Designing a nanobody against a Neorhizobium galegae DUF3768 protein

The starting design is a nanobody (VHH) that sits across helices, a strand and a loop of its target, a DUF3768 domain-containing protein from Neorhizobium galegae. All structures and binding changes here are computed predictions, not measurements.

Target: MRTVAFLKIGNRGLVTPLKRPLCRQAVPQKGDDRMPDQYLKLNDTFRKFFHPSLGDLELAGRVADLGASEIRAVVAQLVATEQFDSDEHDAGTIRHGGENIRWKIEHFVDRSRDCYADPSMRGFRVLTIFHAYDA

Starting design: QVQLVETGGGSVQAGDSLTLSCAASERTTSYIWEGWYRQVPGKEREPVAALFEDDDIDNYADSVEGRFTISRDNAKNTMYLRMSSLKPEDTAVYYCAAWADLSKAKFPFYWGQGTQVTVSS

Modelled complex:
């Protein structure tokens, strides 16, 4: 069974990509506080411990088709990693079975996922694990 | 349906040790991880410790690292939190939790009902 909440393609009767939430405010409107300590800390907390009031964990694409033991191994590496693709710890890459598995955290205002949140907000996170080839 | 039951809470003095237990109602579910959270009245529930791959990987909150140890007895299907050098700020309701059933598109998160730990100075 796979989740495609982030990768859902099209609507009923049409094969078109789902668009990203369109109501996102562009950049944070506060002028000089671009990296609040809370954004990085909550990214790390969510990745390491998963706090259900902070967000959801989702598997996408061919990662969703992996067996239970493989998914467990990938998640174990995600939780333990000290290597990141961003300074804010909201993206990274894991090596599994000779292939690259990527992950990212998207930060929304709330569970509806309609709008991206300002980094200073607690918000609602979605951590997606996906194969690099599916990116 | 998995039920998680915490036991072992109580009142102790600062510096004491206490071990919490978390028993699961069934072993048929393959968990991604298991862990402990705690909640002080008026604050949000915070992570304490987590365990992956049957004790191969463990994470601790900074406030408890070096004092608390998470472990699991697979034969009893029971997880433990050994707490040593307890401090008054460790006073909280402690919850065990697990992500279960990797066959689901969205991982269900199960909570226990909680057990009170009170540390007097």
């Amino acid at each position: 069974m796979r989740t495609v909440a982030f990768l859902k393609i099209g609507n009923r009767g049409l094969v078109t990509p789902l668009k990203r939430p369109l109501c996102r405010q562009a950049v944070p409107q506060k002028g000089d506080d671009r990296m609040p300590d809370q954004y990085l800390k909550l990214n790390d907390t969510f990745r390491k411990f998963f706090h259900p009031s902070l967000g959801d964990l989702e598997l996408a694409g061919r990662v969703a088709d992996l067996g239970a033991s493989e998914i467990r191994a990938v998640v174990a590496q995600l939780v333990a990693t000290e290597q990141f693709d961003s300074d804010e710890h909201d993206a990274g890459t894991i090596r599994h079975g000779g292939e690259n598995i990527r992950w990212k955290i998207e930060h929304f205002v709330d569970r509806s996922r309609d709008c991206y949140a300002d980094p200073s907000m607690r918000g609602f996170r979605v951590l997606t694990i996906f194969h690099a080839y599916d990116a | 349906q998995v039920q998680l039951v915490e036991t072992g809470g109580g009142s102790v003095q600062a510096g004491d040790s206490l071990t919490l237990s978390c028993a699961a109602s069934e072993r048929t579910t393959s968990y991604i991880w298991e862990g402990w959270y705690r909640q002080v009245p008026g604050k949000e529930r915070e992570p304490v410790a987590a365990l992956f791959e049957d004790d191969d990987i463990d994470n601790y909150a900074d406030s408890v690292e070096g004092r608390f140890t998470i472990s699991r007895d697979n034969a009893k299907n029971t997880m433990y939190l050994r707490m040593s050098s307890l401090k008054p700020e460790d006073t909280a309701v402690y919850y065990c939790a697990a992500w279960a059933d990797l066959s689901k598109a969205k991982f269900p998160f199960y909570w226990g009902q909680g057990t009170q730990v009170t540390v007097s100075s």

Numbering is sequential along each chain, without antibody conventions. The binder's framework and CDR residues surround target F49, F50, H51 and P52, while CDR1 and CDR2 meet the helix bearing target R72, V75 and A76. CDR3 reaches target L57 and I71. Each variant changes the running best, initially this design, and is compared with it.

1. What happens with N59W in CDR2 and F107W in CDR3? Result: The pair is predicted to be deleterious. Binder N59 lay against target F49, and F107 against target L57. The variant has no reliable pose, so crowding by tryptophan is only a guess.

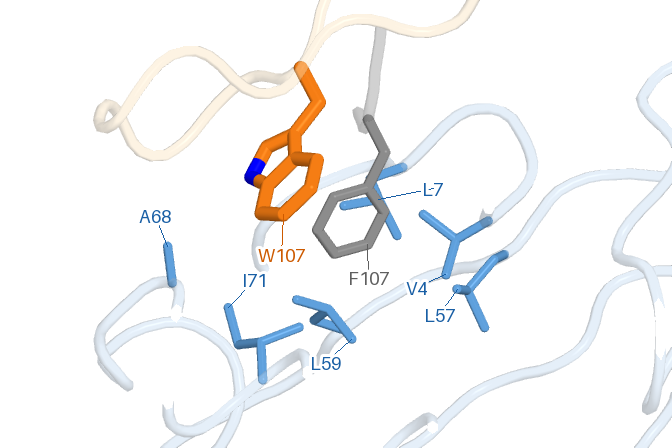
F107W near target L57, L59 and I71, with the old side chain gray, the new one orange and target residues blue. Each close-up shows one of several predicted models, with close polar atoms joined by dashes; the text follows the consensus of the predictions, so the two can differ.

2. How does the binder fare with I57V in CDR2 plus W99F and K104G in CDR3? Result: Predicted affinity decreases. Binder I57 touched target A76, and W99 covered target F50 and L57. Both shrink, but the model cannot place the variant confidently, leaving the cause open.

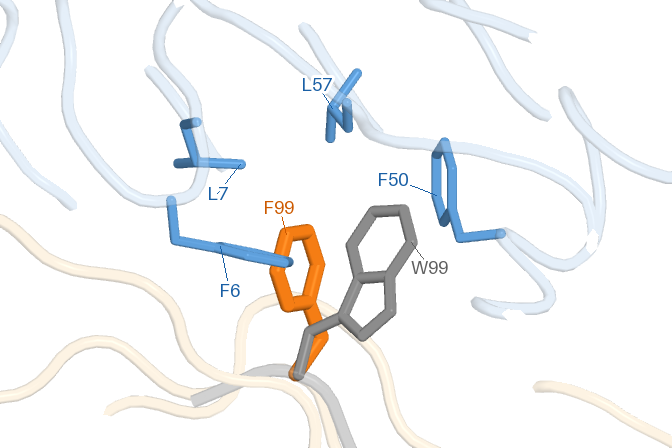
W99F beside target F50 and L57.

3. What follows from I32R in CDR1 with K104N and F109L in CDR3? Result: The calculation disfavors them. No dependable pose emerges. Binder I32 rested on target V75, a nonpolar partner that may suit arginine poorly, while F109 lay against target F50 and P52.

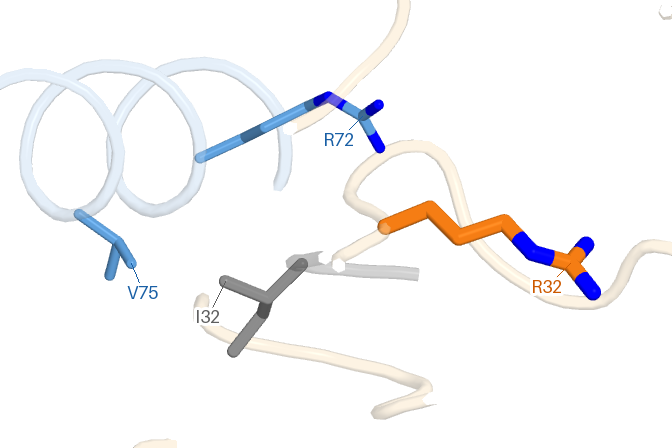
I32R near target R72 and V75, with the variant laid onto the earlier design's pose.

4. What do W99L, S103P and F109H do in CDR3? Result: Together they are predicted to be neutral. Binder L99 keeps target F50 but loses L57. Binder H109 stays on target P52 and trades packing against F50 for a hydrogen bond to its backbone, possibly offsetting the loss.

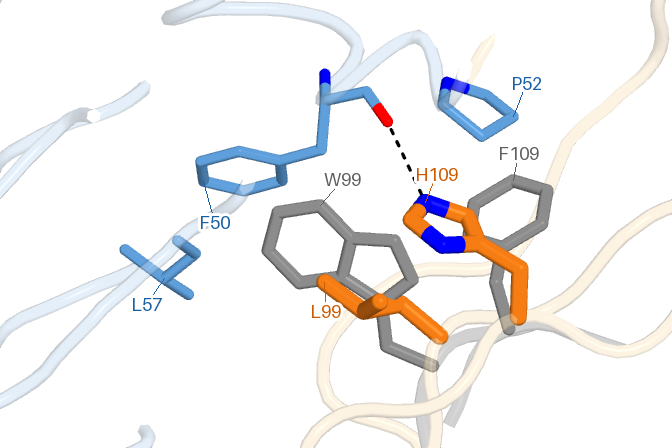
F109H and W99L with target F50, P52 and L57.

5. What is the effect of Y31K in CDR1 and F52Y in CDR2? Result: Predicted affinity increases, making this the running best. Binder F52 lay on target V75 and A76, whereas Y52 meets target V79 and hydrogen-bonds to the K48 backbone. Its added hydroxyl is a plausible contributor, since binder position 31 only grazes target R72 either way.

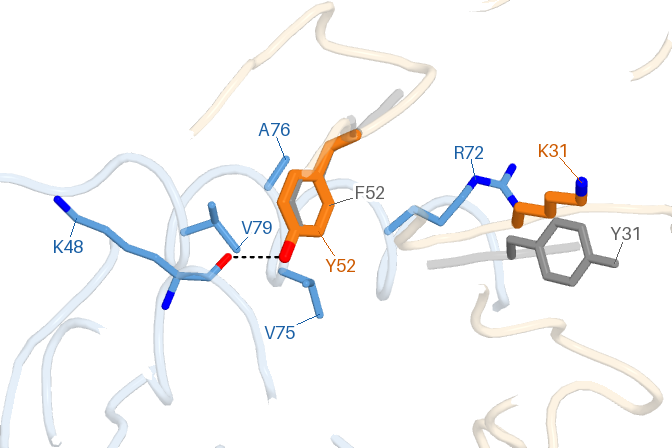
F52Y and Y31K with target K48, R72, V75 and V79.

6. How do I57E in CDR2 and K106S and F107Y in CDR3 fare? Result: They are predicted to be damaging. The pose becomes uncertain. Binder I57 touched target A76, and F107 nestled among target L57, L59 and I71, so polar groups may be unwelcome on these nonpolar surfaces.

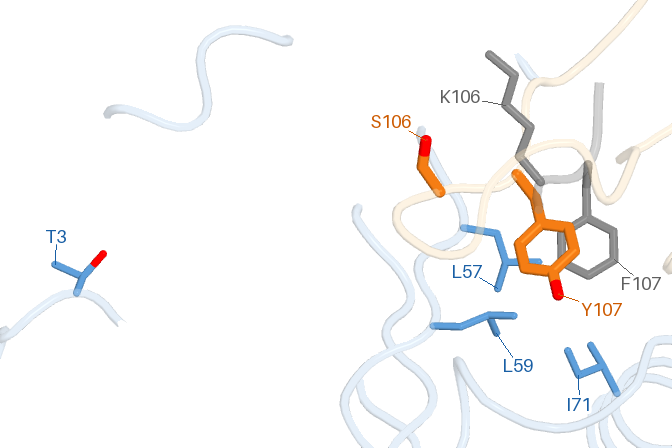
F107Y and K106S near target L57, L59 and I71.

7. What comes of S30W in CDR1 with A105Y and F109K in CDR3? Result: The set is predicted to be tolerated, with no real gain. Binder W30 exchanges a hydrogen bond to target R72 for packing on A68, I71 and R72. Binder Y105 reaches target L59 and A64, and K109 forms a salt bridge with target D56. However, binder Y52 loses target K48 and V79, so gains and losses may cancel.

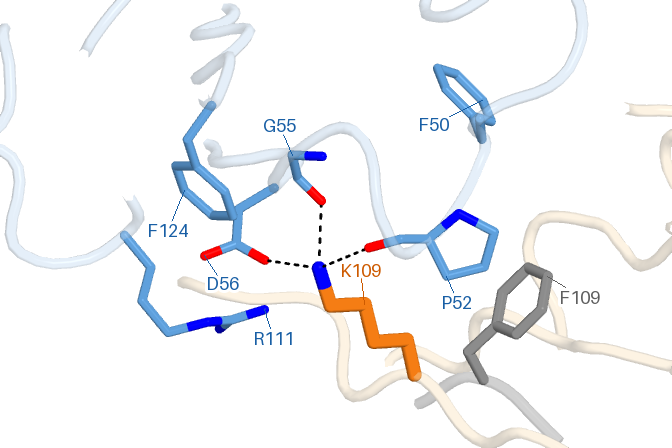
F109K with target P52, G55 and D56.

8. What about I32N, A50S and F107N, one in each CDR? Result: Predicted affinity falls. Binder N32 leaves target V75 for R72, S50 stays on target F49, and N107 hardly reaches target L57. Binder Y52 also loses its hydrogen bond. Reduced nonpolar packing is a likely explanation.

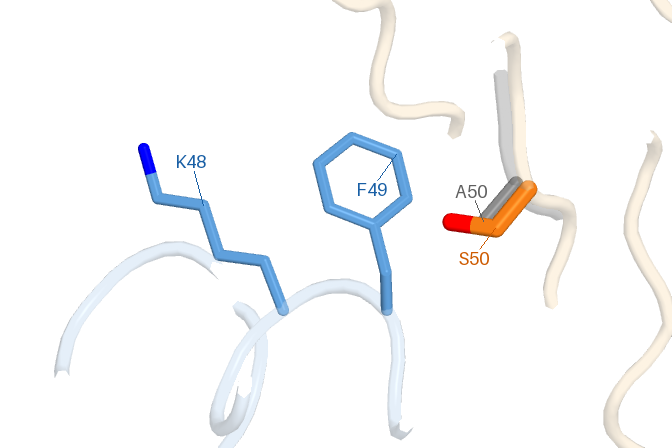
A50S beside target K48 and F49.

9. How does the design respond to W33M, D54E and D101L, again spanning the CDRs? Result: They are predicted to be beneficial and join the running best. The pose shifts. Binder M33 loosens contact with target F49, and E54 swaps a salt bridge with target R72 for packing along R72, A73 and A76. Binder L101 newly meets target A68, and N59 bonds to the target K48 backbone. Wider helix coverage may outweigh the losses.

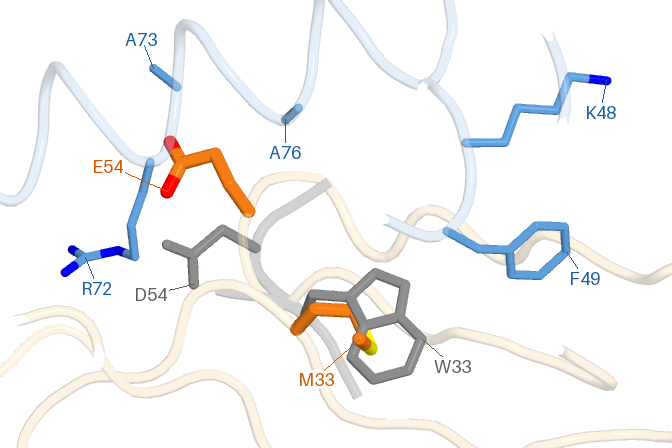
D54E and W33M with target F49, R72, A73 and A76.

10. What do S30Y, Y52E and F107L do across the CDRs? Result: Predicted affinity decreases sharply. No credible pose remains. Binder S30 bonded to target R72, and F107 touched target L7 and I71. Glutamate also removes the binder Y52 ring from target V75 and V79, a plausible but unisolated cost.

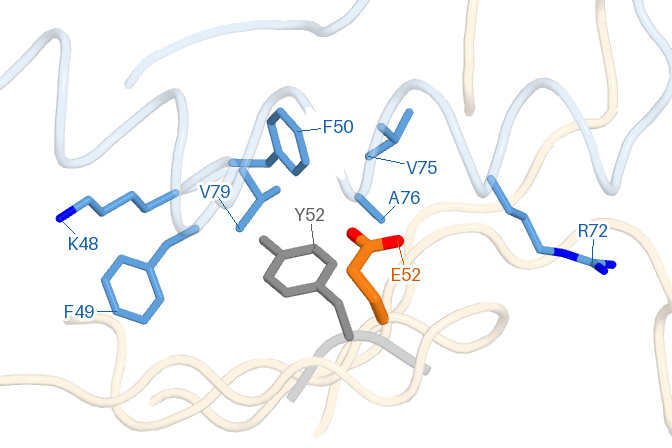
Y52E near target K48, V75 and V79.

11. How do S30D, A50Y and F107I compare, again one per CDR? Result: The calculation strongly disfavors them. The binder's placement is unreliable. Tyrosine may not fit where binder A50 met target F49, and F107 loses its ring, obscuring any effect of aspartate near target R72.

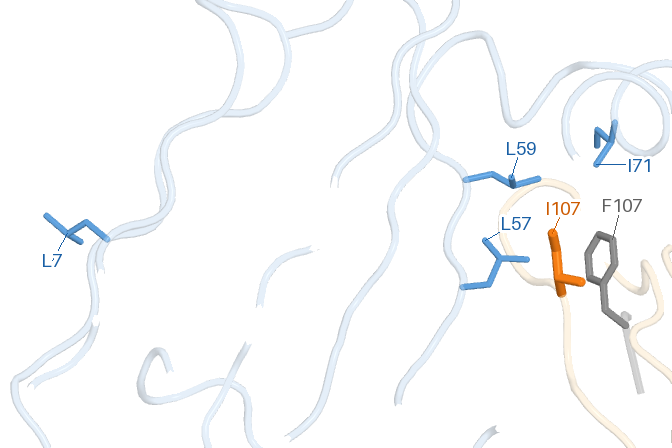
F107I near target L7, L57, L59 and I71.

12. What follows from S30E, D55L and P108R in CDR1, CDR2 and CDR3? Result: They are predicted to be highly advantageous and are carried forward. Binder E30 replaces a hydrogen bond to target R72 with a salt bridge, which glutamate's length and charge may suit. Binder L55 adds nonpolar contact with target A76, while R108 has no lasting partner. Binder F107 also returns to target L57 and L59.

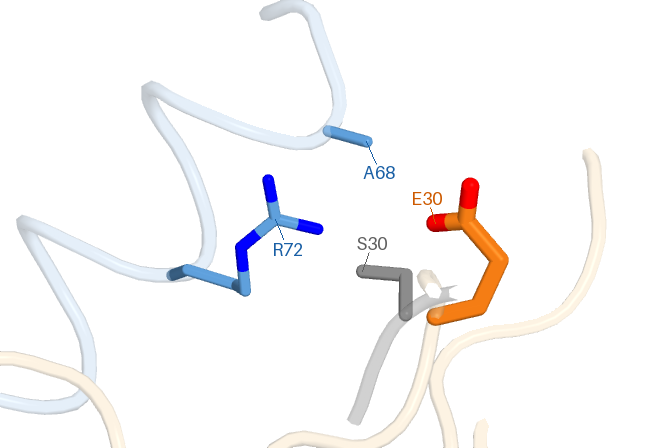
S30E with target A68 and R72.

13. What is the effect of K31L, E53T and F109H, one per CDR? Result: The set is predicted to be severely damaging. Binder positions 31 and 53 make little or no contact before or after. Binder H109 keeps target P52, but it and Y52 both lose target F50, while E54 leaves target A73 and A76. This thinner packing may explain the drop.

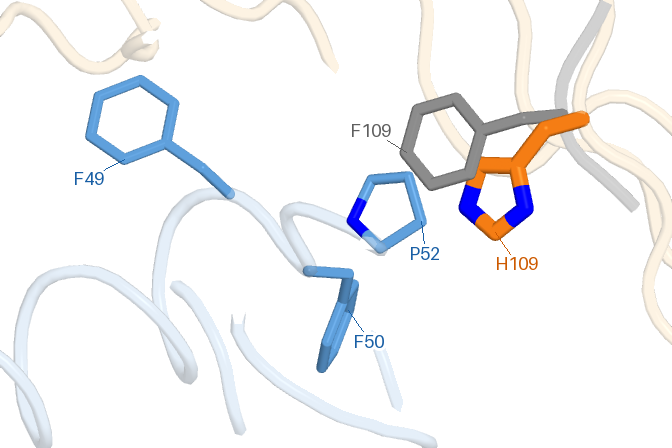
F109H with target F49, F50 and P52.

14. What happens when F109H in CDR3 accompanies E34L in CDR1 and D56N in CDR2? Result: Predicted affinity decreases. Binder positions 34 and 56 stay off the target. Binder H109 trades packing on target F50 for a bond to its backbone, as in neutral variant 4, so the contacts do not clearly explain the decline.

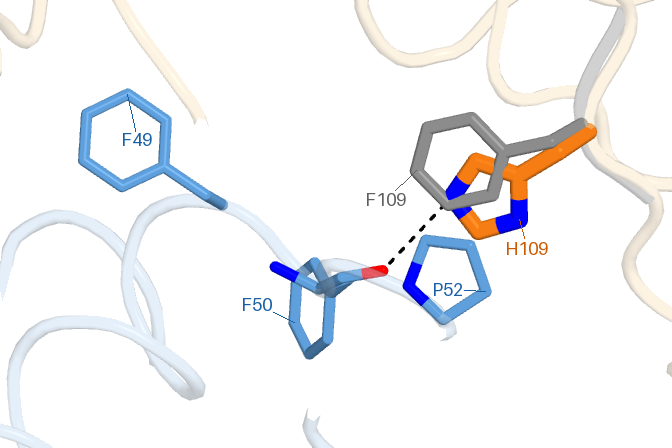
F109H beside target F50 and P52.

15. How does F109H fare with I32V in CDR1 and I57V in CDR2? Result: A large fall in affinity is predicted. Binder V32 holds target V75, but V57 keeps only target A80, losing A76 and V79, perhaps because valine is shorter. Binder H109 loses target F50, and the salt bridge from E30 to target R72 disappears.

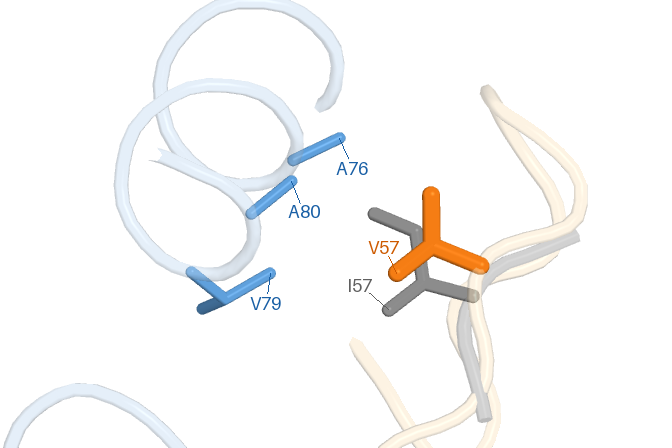
I57V with target A76, V79 and A80.

16. What if F109H comes with K31L and I32V, both in CDR1? Result: The combination is predicted to be deleterious. Binder L31 gains a backbone hydrogen bond to target R72, and V32 keeps target V75. Yet binder H109 loses target F50, and I57 slips off target V79 and A80, which may cost more.

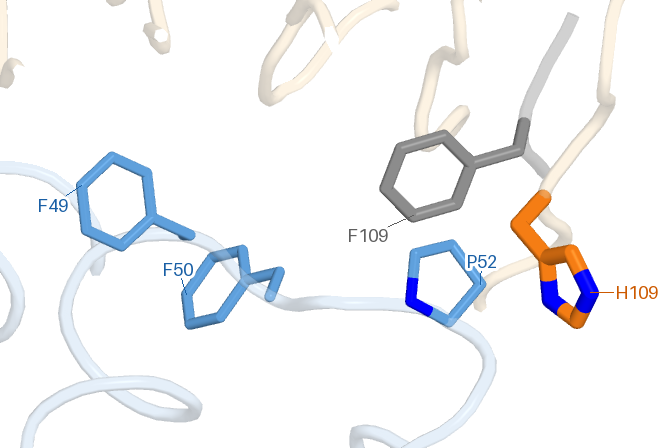
F109H near target F49, F50 and P52.

17. What do T29S, D58K and W99L do across the CDRs? Result: The calculation favors them, and they are kept. Binder S29 retains a backbone bond to target R72, K58 stays clear, and L99 keeps target F50 while losing L57. The benefit may be indirect, as binder Y52 regains target V75, N59 bonds to the target V79 backbone, and W111 meets target H51.

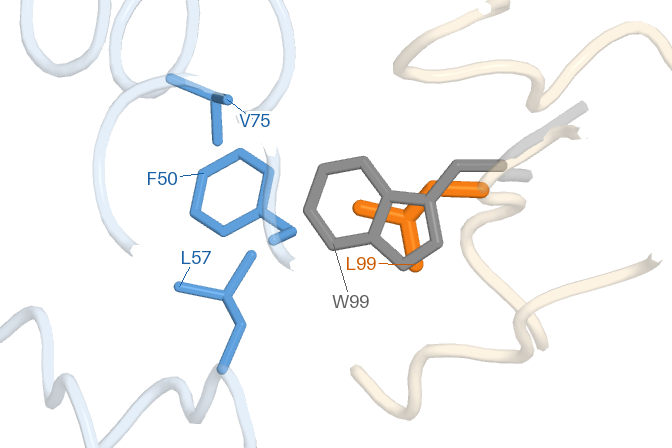
W99L with target F50, L57 and V75.

Variant 17 is the overall best, with a confidently modelled interface and predicted binding far above the start. It combines the changes from variants 5, 9, 12 and 17.

Final design: QVQLVETGGGSVQAGDSLTLSCAASERTSEKIMEGWYRQVPGKEREPVAALYEELDIKNYADSVEGRFTISRDNAKNTMYLRMSSLKPEDTAVYYCAALALLSKAKFRFYWGQGTQVTVSS

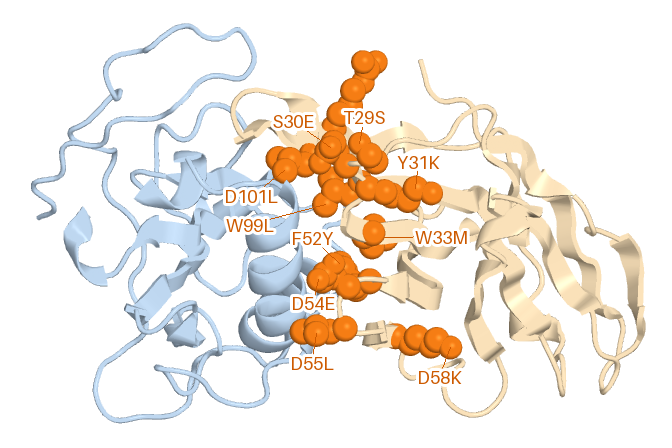
The whole final complex, with the target pale blue, the binder pale orange and side chains that differ from the start as orange spheres.

The predictions favor nonpolar cover edged with polar anchors, though no change was tested alone. Around target F49 through P52, they favor the original framework contacts, small binder A50, and L99 and F109, with framework E44 pairing with target R122. Along the helix from target A68 to A80, they favor hydrophobic binder I32, L55, I57 and L101, plus glutamates at 30 and 54 for target R72. Binder Y52 and N59 supply hydrogen bonds to the target K48 backbone, and F107 covers target L57 and L59.

The calculations argue for caution in replacing binder I32, A50, I57 or F107, since every variant that does so is disfavored. Histidine at binder position 109 is at best predicted to be neutral, and is best avoided in the later designs.